# Mutating a minibinder against a PilT domain-containing protein

The surface this minibinder covered was a patch of leucine, valine and methionine on the target's helices, bordered by charged side chains and tyrosine-bearing loops. It belongs to a PilT domain-containing protein from the TACK group of archaea, and the sequence here may be just one domain. Every structure and binding verdict below came from computation, not from experiment.

Target sequence: MRLIDTSVLIEDVKKGVYEEGAISSITLIEVLRGIAPEKRVMVKELLEKSYELKSLDNEAILKYCELYDALKEKENLIRDADLLIASVAIAKNLELMTKDKDFERQKDLGLKLKLEK

Starting binder, 76 residues: SARRRAFNLAKGLAYNPEFSPERFKEAVSSLMEEVGGVSEDEALEALSEVLVENDGGLDYSYDEIFDMVLDYLRNQ

In silico complex, binder last:
């Protein structure tokens, strides 16, 4: 099972291409903030029925801090939302599916990555 | 499958300006009333199938989508 990041999920929904997988709470937030407020509750419920939701748990929180320190030391920091998503993927031992090449920075830190064109 | 159905409905609701949560619920209720003997799940499945066949209904009004779903159910 793969963790589908925000870039892939938004395109999949717009194109009507369903792939079974997981999404993080961070990805769910990013999708919902981009739609009309009155639609958010029902779209959230439908996406939670479509995908397995992976929350930012204690293990992922600590992993975020490890990744942040490692990337900061190399002056190679990425957006916080992306770093949180990567942390969930590593903590849950899931391959991350994304279009965003910035995630390559975490491959040496334990991120399994499927880069989409 | 139930997961794919939910995904197709999410597409139709999220990005189609003709749909709102209220219209979505109204459509399901109206389909159940007008066809008779149709369950909520059957109405949702029909709505999902019509949306899949029509690219999320993006080129159609709410009334056009509703009529397509009604025809779909009546031809089962």
């Amino acid at each position: 099972m793969r963790l589908i990041d925000t870039s892939v999920l938004i395109e999949d929904v717009k194109k009507g291409v369903y792939e079974e997988g997981a999404i993080s709470s961070i990805t769910l937030i990013e999708v919902l903030r981009g739609i009309a407020p009155e639609k958010r509750v029902m779209v959230k419920e439908l996406l939670e029925k479509s995908y397995e939701l992976k929350s930012l748990d204690n293990e992922a929180i600590l992993k975020y801090c490890e990744l942040y320190d490692a990337l900061k030391e190399k002056e190679n920091l990425i957006r916080d939302a992306d770093l949180l998503i990567a942390s969930v993927a590593i903590a849950k031992n899931l391959e991350l599916m994304t279009k965003d090449k910035d995630f390559e920075r975490q491959k040496d830190l334990g991120l399994k990555l499927k880069l989409e064109k | 499958s139930a997961r794919r159905r939910a995904f197709n409905l999410a597409k139709g609701l999220a990005y189609n300006p003709e749909f709102s949560p209220e219209r979505f619920k109204e459509a399901v209720s109206s389909l159940m009333e007008e066809v008779g003997g149709v369950s909520e799940d059957e109405a949702l499945e029909a709505l999902s199938e019509v949306l899949v066949e029509n690219d999320g209904g993006l080129d159609y009004s709410y009334d056009e989508i509703f009529d397509m779903v009604l025809d779909y159910l009546r031809n089962q």

The binder's first helix lay across the patch, reaching from target Tyr18 past Leu46 to Lys39, while its second helix met target Met42. In each trial, a script mutated the best design so far, called the template. Mutations were carried forward only when the variant became the new template.

## Trial 1: A10E and K25L

Binder Ala10, in helix 1, sat against target Leu46 and Leu47, and binder Lys25, in helix 2, lay on target Met42. With glutamate and leucine in their places, predicted affinity fell sharply.

The variant could not be placed reliably on the target. Forcing a larger, charged group against two leucines is a plausible cause, although neither mutation was tested alone.

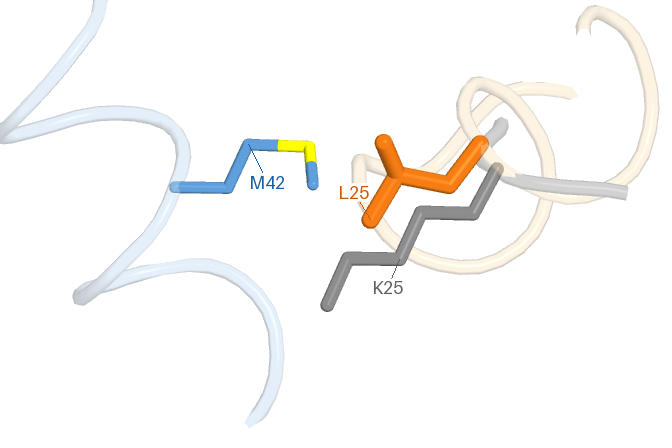
K25L near target Met42, with the variant laid onto the earlier pose, the old side chain gray, the new one orange and the target blue. Each close-up shows one of several predicted models, with close polar atoms joined by dashes; some don't hold up in repeat predictions, and the text doesn't count them.

## Trial 2: L51F

Phenylalanine replaced binder Leu51, a helix 3 residue with no consistent target contact. Predicted affinity rose, and this variant became the template.

The new ring made no lasting contact either, so the interface did not explain the gain. It may have improved packing within the binder.

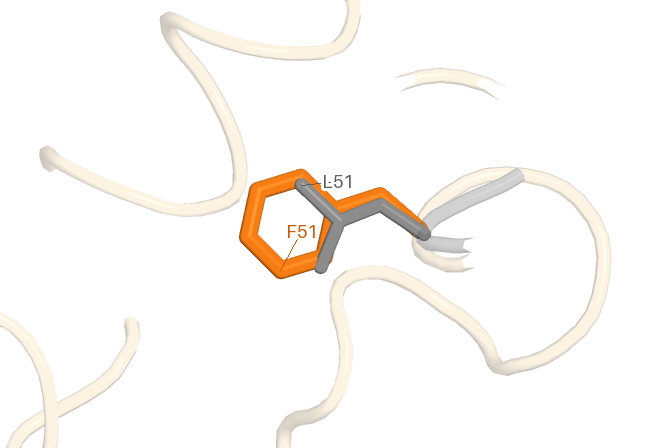
L51F, with no target residue close enough to draw.

## Trial 3: R4L and S48E

Binder Arg4 rested on target Tyr18, while binder Ser48, in helix 3, had no regular partner on the target. The calculation strongly disfavored the pair of mutations.

Leu4 still met target Tyr18, and Glu48 formed no stable contact, leaving the loss unexplained.

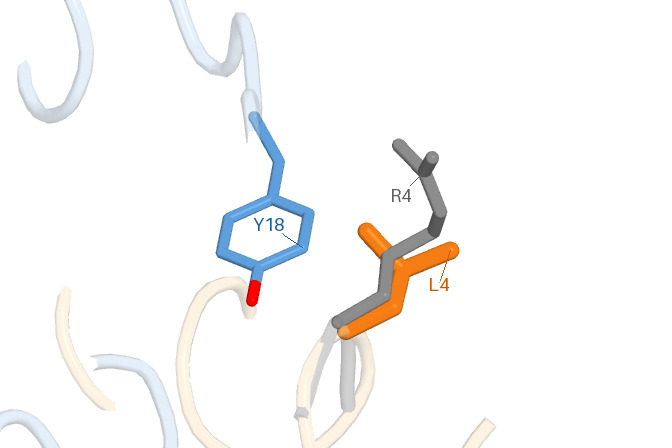
R4L beside target Tyr18.

## Trial 4: R3L

In the template, binder Arg3 lay against target Tyr18 and Ser50, with a backbone hydrogen bond to the serine. Leucine here was predicted to impair binding.

Leu3 kept those interactions and also touched target Glu20. Arginine had formed a salt bridge with that glutamate in the starting design, so a positive charge probably suited this edge better than a hydrocarbon.

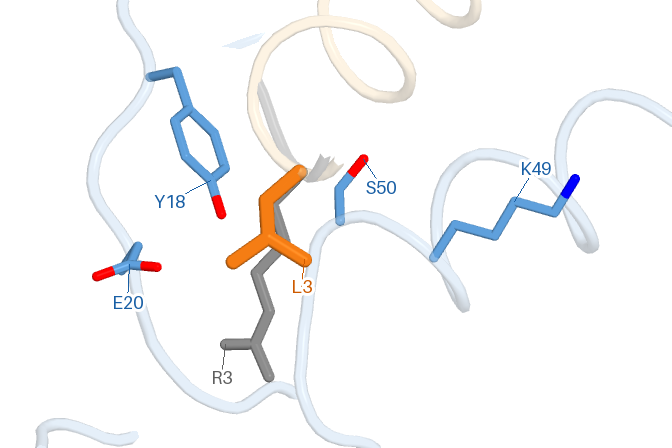
R3L with target Tyr18, Glu20, Lys49 and Ser50.

## Trial 5: Y15L and N16S

At the end of helix 1, binder Tyr15 covered target Val13, Lys14 and Ile35. Binder Asn16, in the following loop, made a backbone hydrogen bond to target Lys39. Mutating both left predicted affinity about the same, and the template stayed.

Leu15 only grazed target Val13 and Lys14, and binder Ala14 lost target Val43. Ser16 preserved the hydrogen bond, as backbone interactions often survive a side-chain swap.

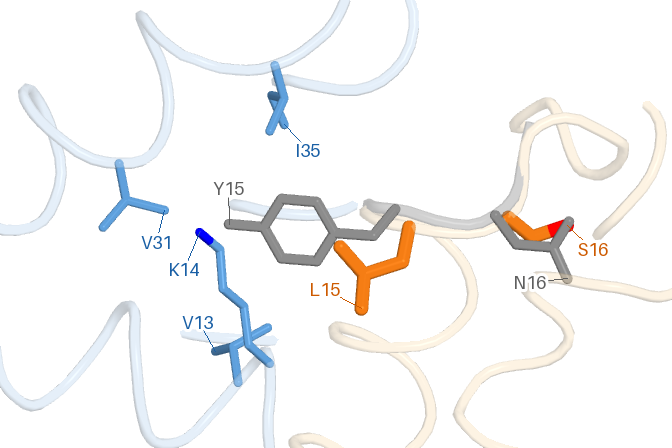
Y15L and N16S with target Val13, Lys14, Val31 and Ile35.

## Trial 6: A6K and D55Y

Binder Ala6 was tucked against target Leu46 and Lys49, and Asp55, in a binder loop, brushed target Lys14. Predicted affinity decreased with the two mutations.

Both new residues kept the same partners. Placing a lysine beside target Lys49, or removing an acid near target Lys14, could each have worsened the charge match.

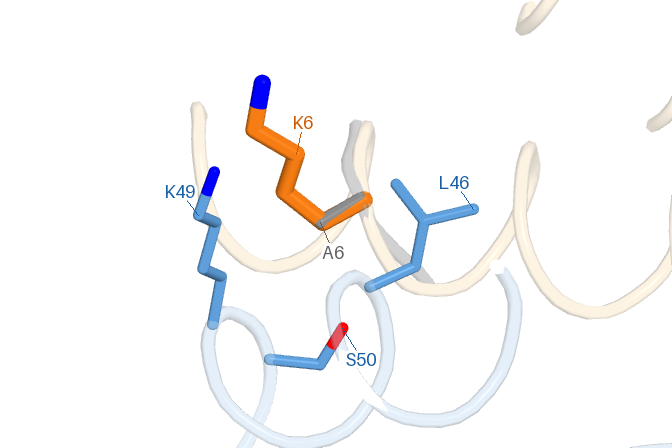
A6K with target Leu46, Lys49 and Ser50.

## Trial 7: D71E

Binder Asp71, in helix 4 and outside the interface, was lengthened to glutamate. The calculation showed no clear preference, so the mutation was not kept.

Glu71 retained the negative charge and likewise stayed off the target.

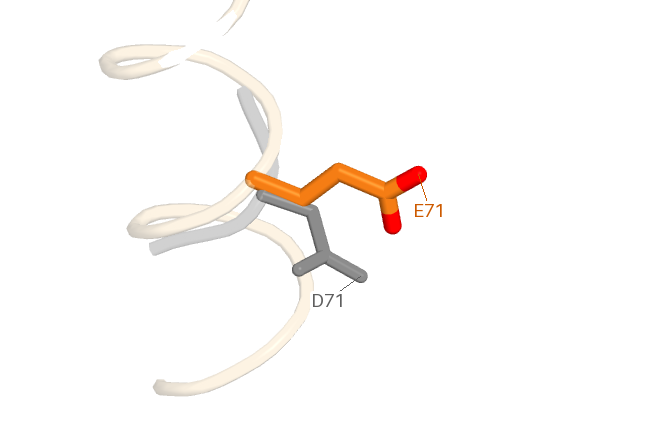
D71E, with no target residue within drawing range.

## Trial 8: L13I

Binder Leu13 pressed on target Met42 and Val43 and made a backbone hydrogen bond to target Lys39. Swapping in its isomer barely moved predicted affinity.

Ile13 kept the hydrogen bond and target Met42 but lost Val43. The remaining hydrophobic contact apparently sufficed.

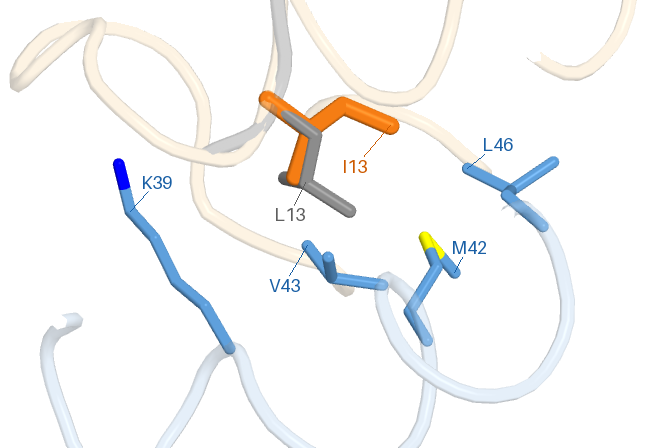
L13I with target Lys39, Met42, Val43 and Leu46.

## Trial 9: R4L and A6L

Leucines replaced binder Arg4, which touched target Tyr18, and binder Ala6, which touched target Leu46 and Lys49. Together they were predicted to impair binding severely.

Leu4 held its contact, but Leu6 lost target Leu46. Binder Arg3 also lost its backbone hydrogen bond to target Ser50, while binder Tyr15 and Lys25 parted from target Lys14 and Met42, respectively. Such scattered losses suggest that bulk at position 6 may have shifted the helix, though A6L was not isolated.

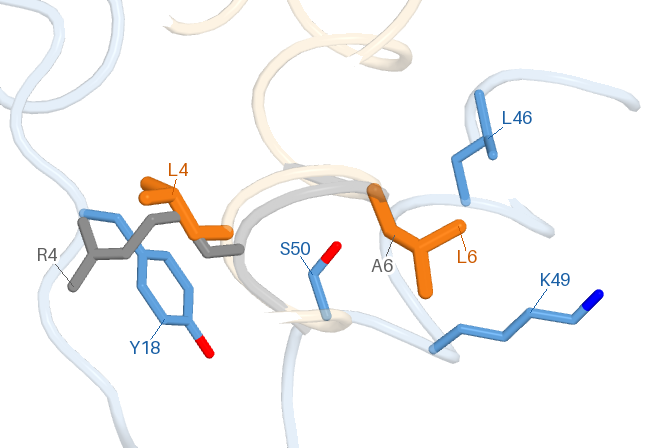
A6L and R4L with target Tyr18, Leu46, Lys49 and Ser50.

## Trial 10: V52K and D71E

Neither binder Val52, in helix 3, nor binder Asp71 consistently touched the target. The calculation favored lysine and glutamate there, and both joined L51F in the new template.

The new side chains also lacked lasting target contacts. Because D71E alone had made little difference, V52K was the likelier contributor, perhaps through overall charge or helix stability. The contacts offered no explanation.

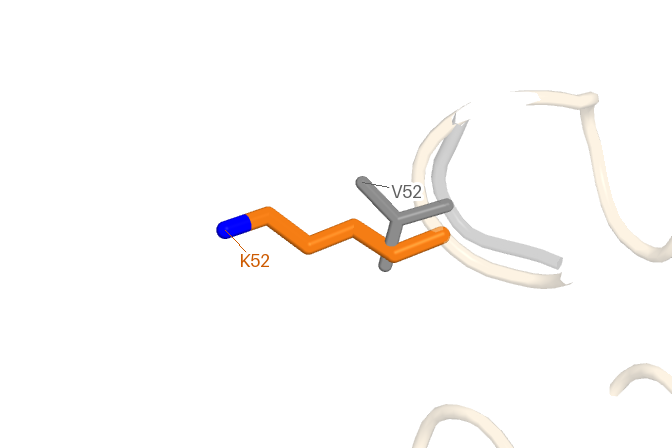
V52K, with no target residue near enough to show.

## Trial 11: R4L

Binder Arg4, still on target Tyr18, was now mutated by itself. Predicted affinity was essentially unchanged, and the template kept its arginine.

Leu4 maintained the contact, while binder Pro21 traded target Met42 for Glu38. The tyrosine seemed to accept leucine as readily as arginine, which pointed suspicion at the accompanying mutations in trials 3 and 9.

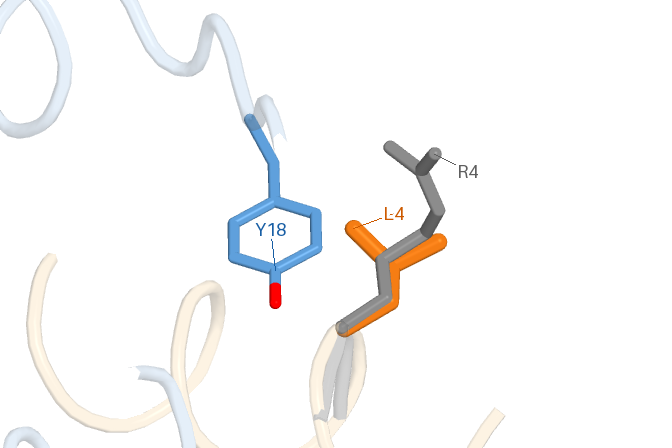
R4L next to target Tyr18.

## Trial 12: P21A

Binder Pro21, early in helix 2, contacted target Lys39 and Met42. With alanine there, predicted affinity stayed roughly level.

Ala21 instead lay against target Glu38 and made a backbone hydrogen bond to it, something the amide hydrogen missing from proline could allow. Binder Lys11 gained target Gly16 and binder Ala10 lost target Leu47, so gains and losses may have balanced.

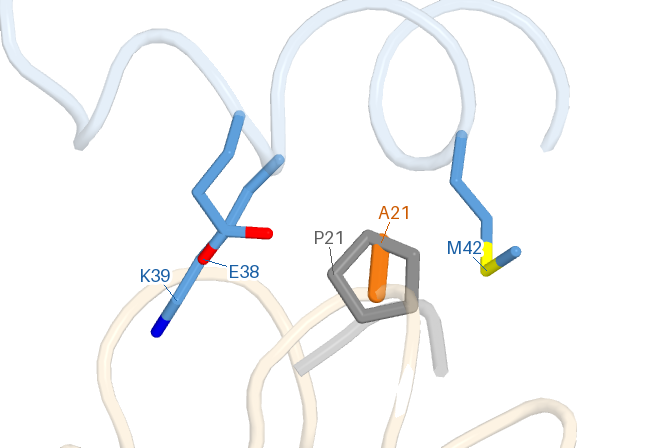
P21A with target Glu38, Lys39 and Met42.

## Trial 13: R4L and S48E

This pair returned on the updated template, where binder Arg4 met target Tyr18 and binder Ser48 had no stable contact. Predicted affinity fell steeply.

Leu4 stayed on the tyrosine and Glu48 found no partner. Binder Lys11 gained packing against target Lys14 and Gly16, but binder Pro21 and Lys25 both lost target Met42. Since R4L alone was tolerated, S48E was the probable cause.

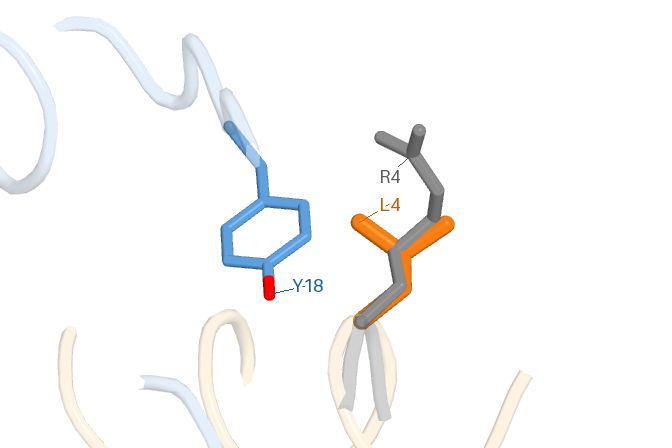
R4L alongside target Tyr18.

## Trial 14: R4L and L13I

Binder Arg4 lay on target Tyr18, and binder Leu13 on target Met42 and Val43. Combining their mutations had little predicted effect on binding.

Leu4 kept its partner, and Ile13 again gave up only target Val43. Elsewhere, binder Lys11 and Pro21 picked up target Gly16 and Glu38, respectively, and binder Ala10 lost target Leu47. Two individually tolerated mutations remained tolerated together.

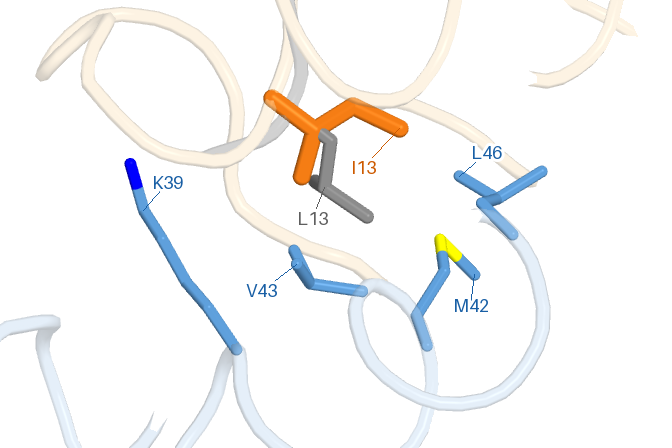
L13I among target Lys39, Met42, Val43 and Leu46.

## Trial 15: Y60L

Leucine replaced Tyr60, a binder loop residue with no persistent target contact. The calculation neither favored nor disfavored it.

Leu60 also stayed out of the interface, suggesting that the aromatic ring was dispensable.

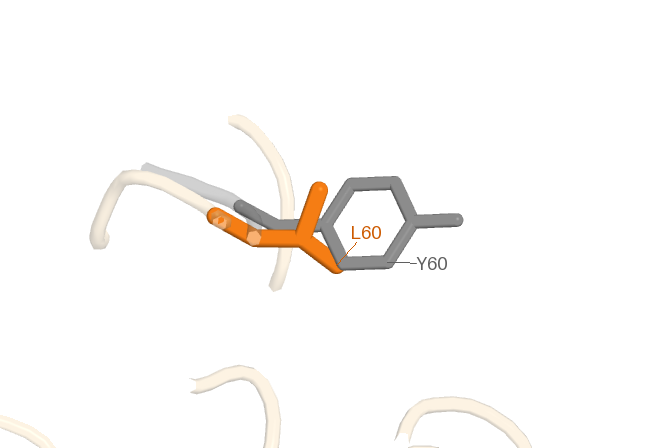
Y60L, with no target residue close enough to appear.

## Trial 16: S48E

Binder Ser48, lacking a regular target partner, was changed to glutamate on its own. The result was a large decrease in predicted affinity.

Glu48 made no stable contact, and binder Lys25 lost target Met42. This mutation alone could therefore account for trials 3 and 13, although the contacts did not show why. A longer, charged side chain may have disturbed how the binder's helices fitted together.

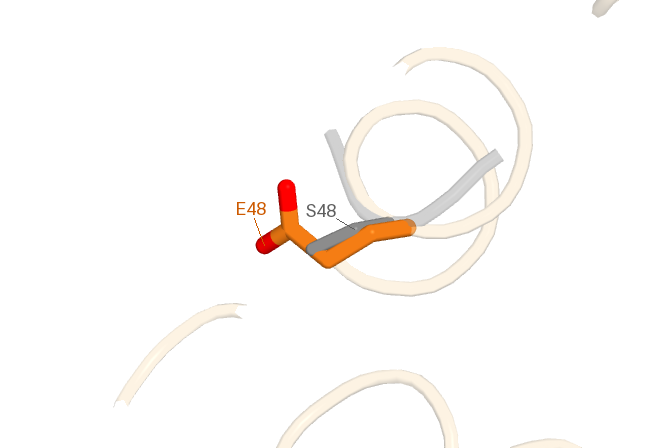
S48E, with no target residue near enough to draw.

## Trial 17: R4M

Methionine took the place of binder Arg4 against target Tyr18. Predicted affinity held about steady.

Met4 kept the contact, as leucine had. All three side chains offer a nonpolar stretch to an aromatic ring, which may be all this position needed.

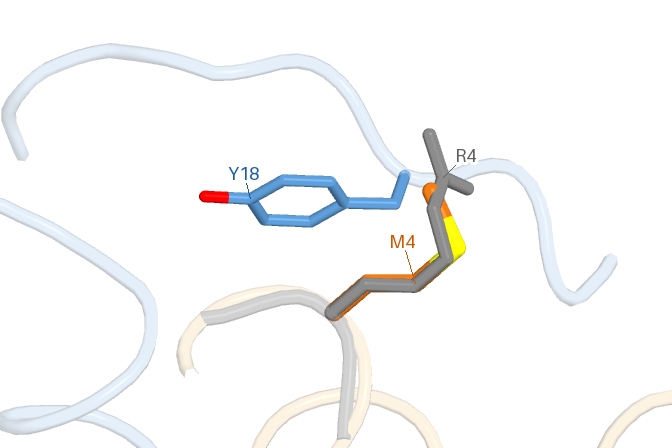
R4M beside target Tyr18.

## Trial 18: R5Y and S48E

Binder Arg5, in helix 1, and binder Ser48 both lacked consistent target contacts. Mutating them together was predicted to impair binding.

Tyr5 stayed off the target, while Glu48 skimmed target Gly16 and Tyr18. Binder Lys11 and Phe51 reached target Gly16, and binder Asp55 formed a salt bridge with target Lys15. Meanwhile, binder Ala6 lost target Lys49, binder Leu13 lost target Val43, and binder Asn16 lost its hydrogen bond to target Lys39. The binder appeared to have tilted toward helix 3, perhaps offsetting part of the cost of S48E.

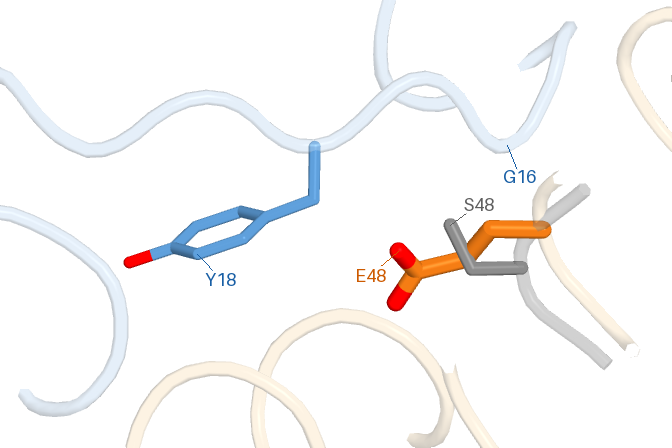
S48E near target Gly16 and Tyr18, with the old binder laid onto the new pose.

## Trial 19: R3L and F7V

Binder Arg3 touched target Tyr18 and Ser50. Binder Phe7 nestled among target Asp12, Val13, Gly16, Val17, Tyr18 and Tyr51, with a backbone hydrogen bond to target Ser50. The double mutation was heavily disfavored by the calculation.

Leu3 added target Glu20, but Val7 retained only target Tyr18. Binder Ala6, Ala10 and Tyr15 each lost contact with part of the patch. New interactions of binder Asn8 with target Tyr18, and of binder Lys11 with target Lys14, evidently did not compensate. Valine was probably too small to fill the ring's pocket, although R3L had been unfavorable alone and may share the blame.

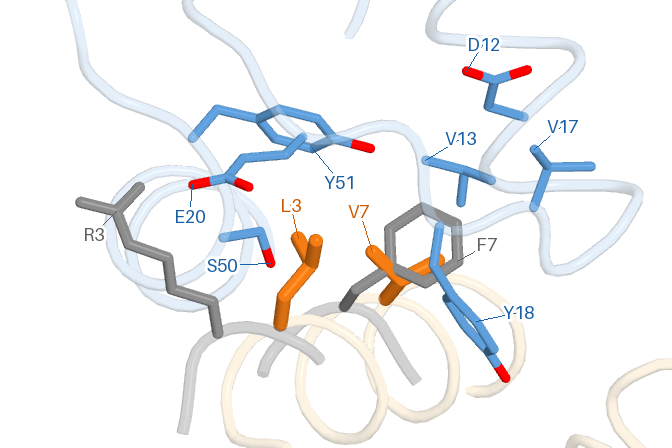
F7V and R3L with target Asp12, Val13, Val17, Tyr18, Glu20, Ser50 and Tyr51.

## What this target wants from a binder

The best design was the template from trial 10, carrying L51F, V52K and D71E. It had a confidently modelled interface and higher predicted affinity than the start.

Final binder: SARRRAFNLAKGLAYNPEFSPERFKEAVSSLMEEVGGVSEDEALEALSEVFKENDGGLDYSYDEIFDMVLEYLRNQ

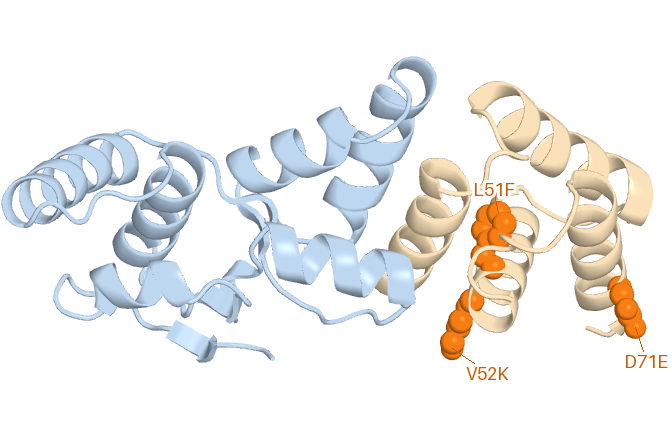
The final complex, with the target pale blue, the binder pale orange and side chains that differ from the start as orange spheres.

The predictions favored keeping the binding face of helix 1: arginine at position 3 near target Glu20, a large aromatic at 7 among target Val13, Tyr18 and Tyr51, and small alanines at 6 and 10 over target Leu46. The evidence for positions 6, 7 and 10 came only from paired mutations. Farther along, either leucine or isoleucine at binder position 13 suited target Met42, which binder Pro21, Phe24 and Lys25 also covered. Backbone hydrogen bonds from binder positions 13, 16 and 19 held target Lys39.

Binder position 4 accepted arginine, leucine or methionine, and the mutations tried at 15, 16 and 21 were tolerated. The calculations argued against glutamate at 48 and leucine at 3 and, less directly, against bulk at 6, a small residue at 7 or an acid at 10. The predicted gains came from outside the contact surface, favoring phenylalanine at 51 and probably lysine at 52, both in helix 3.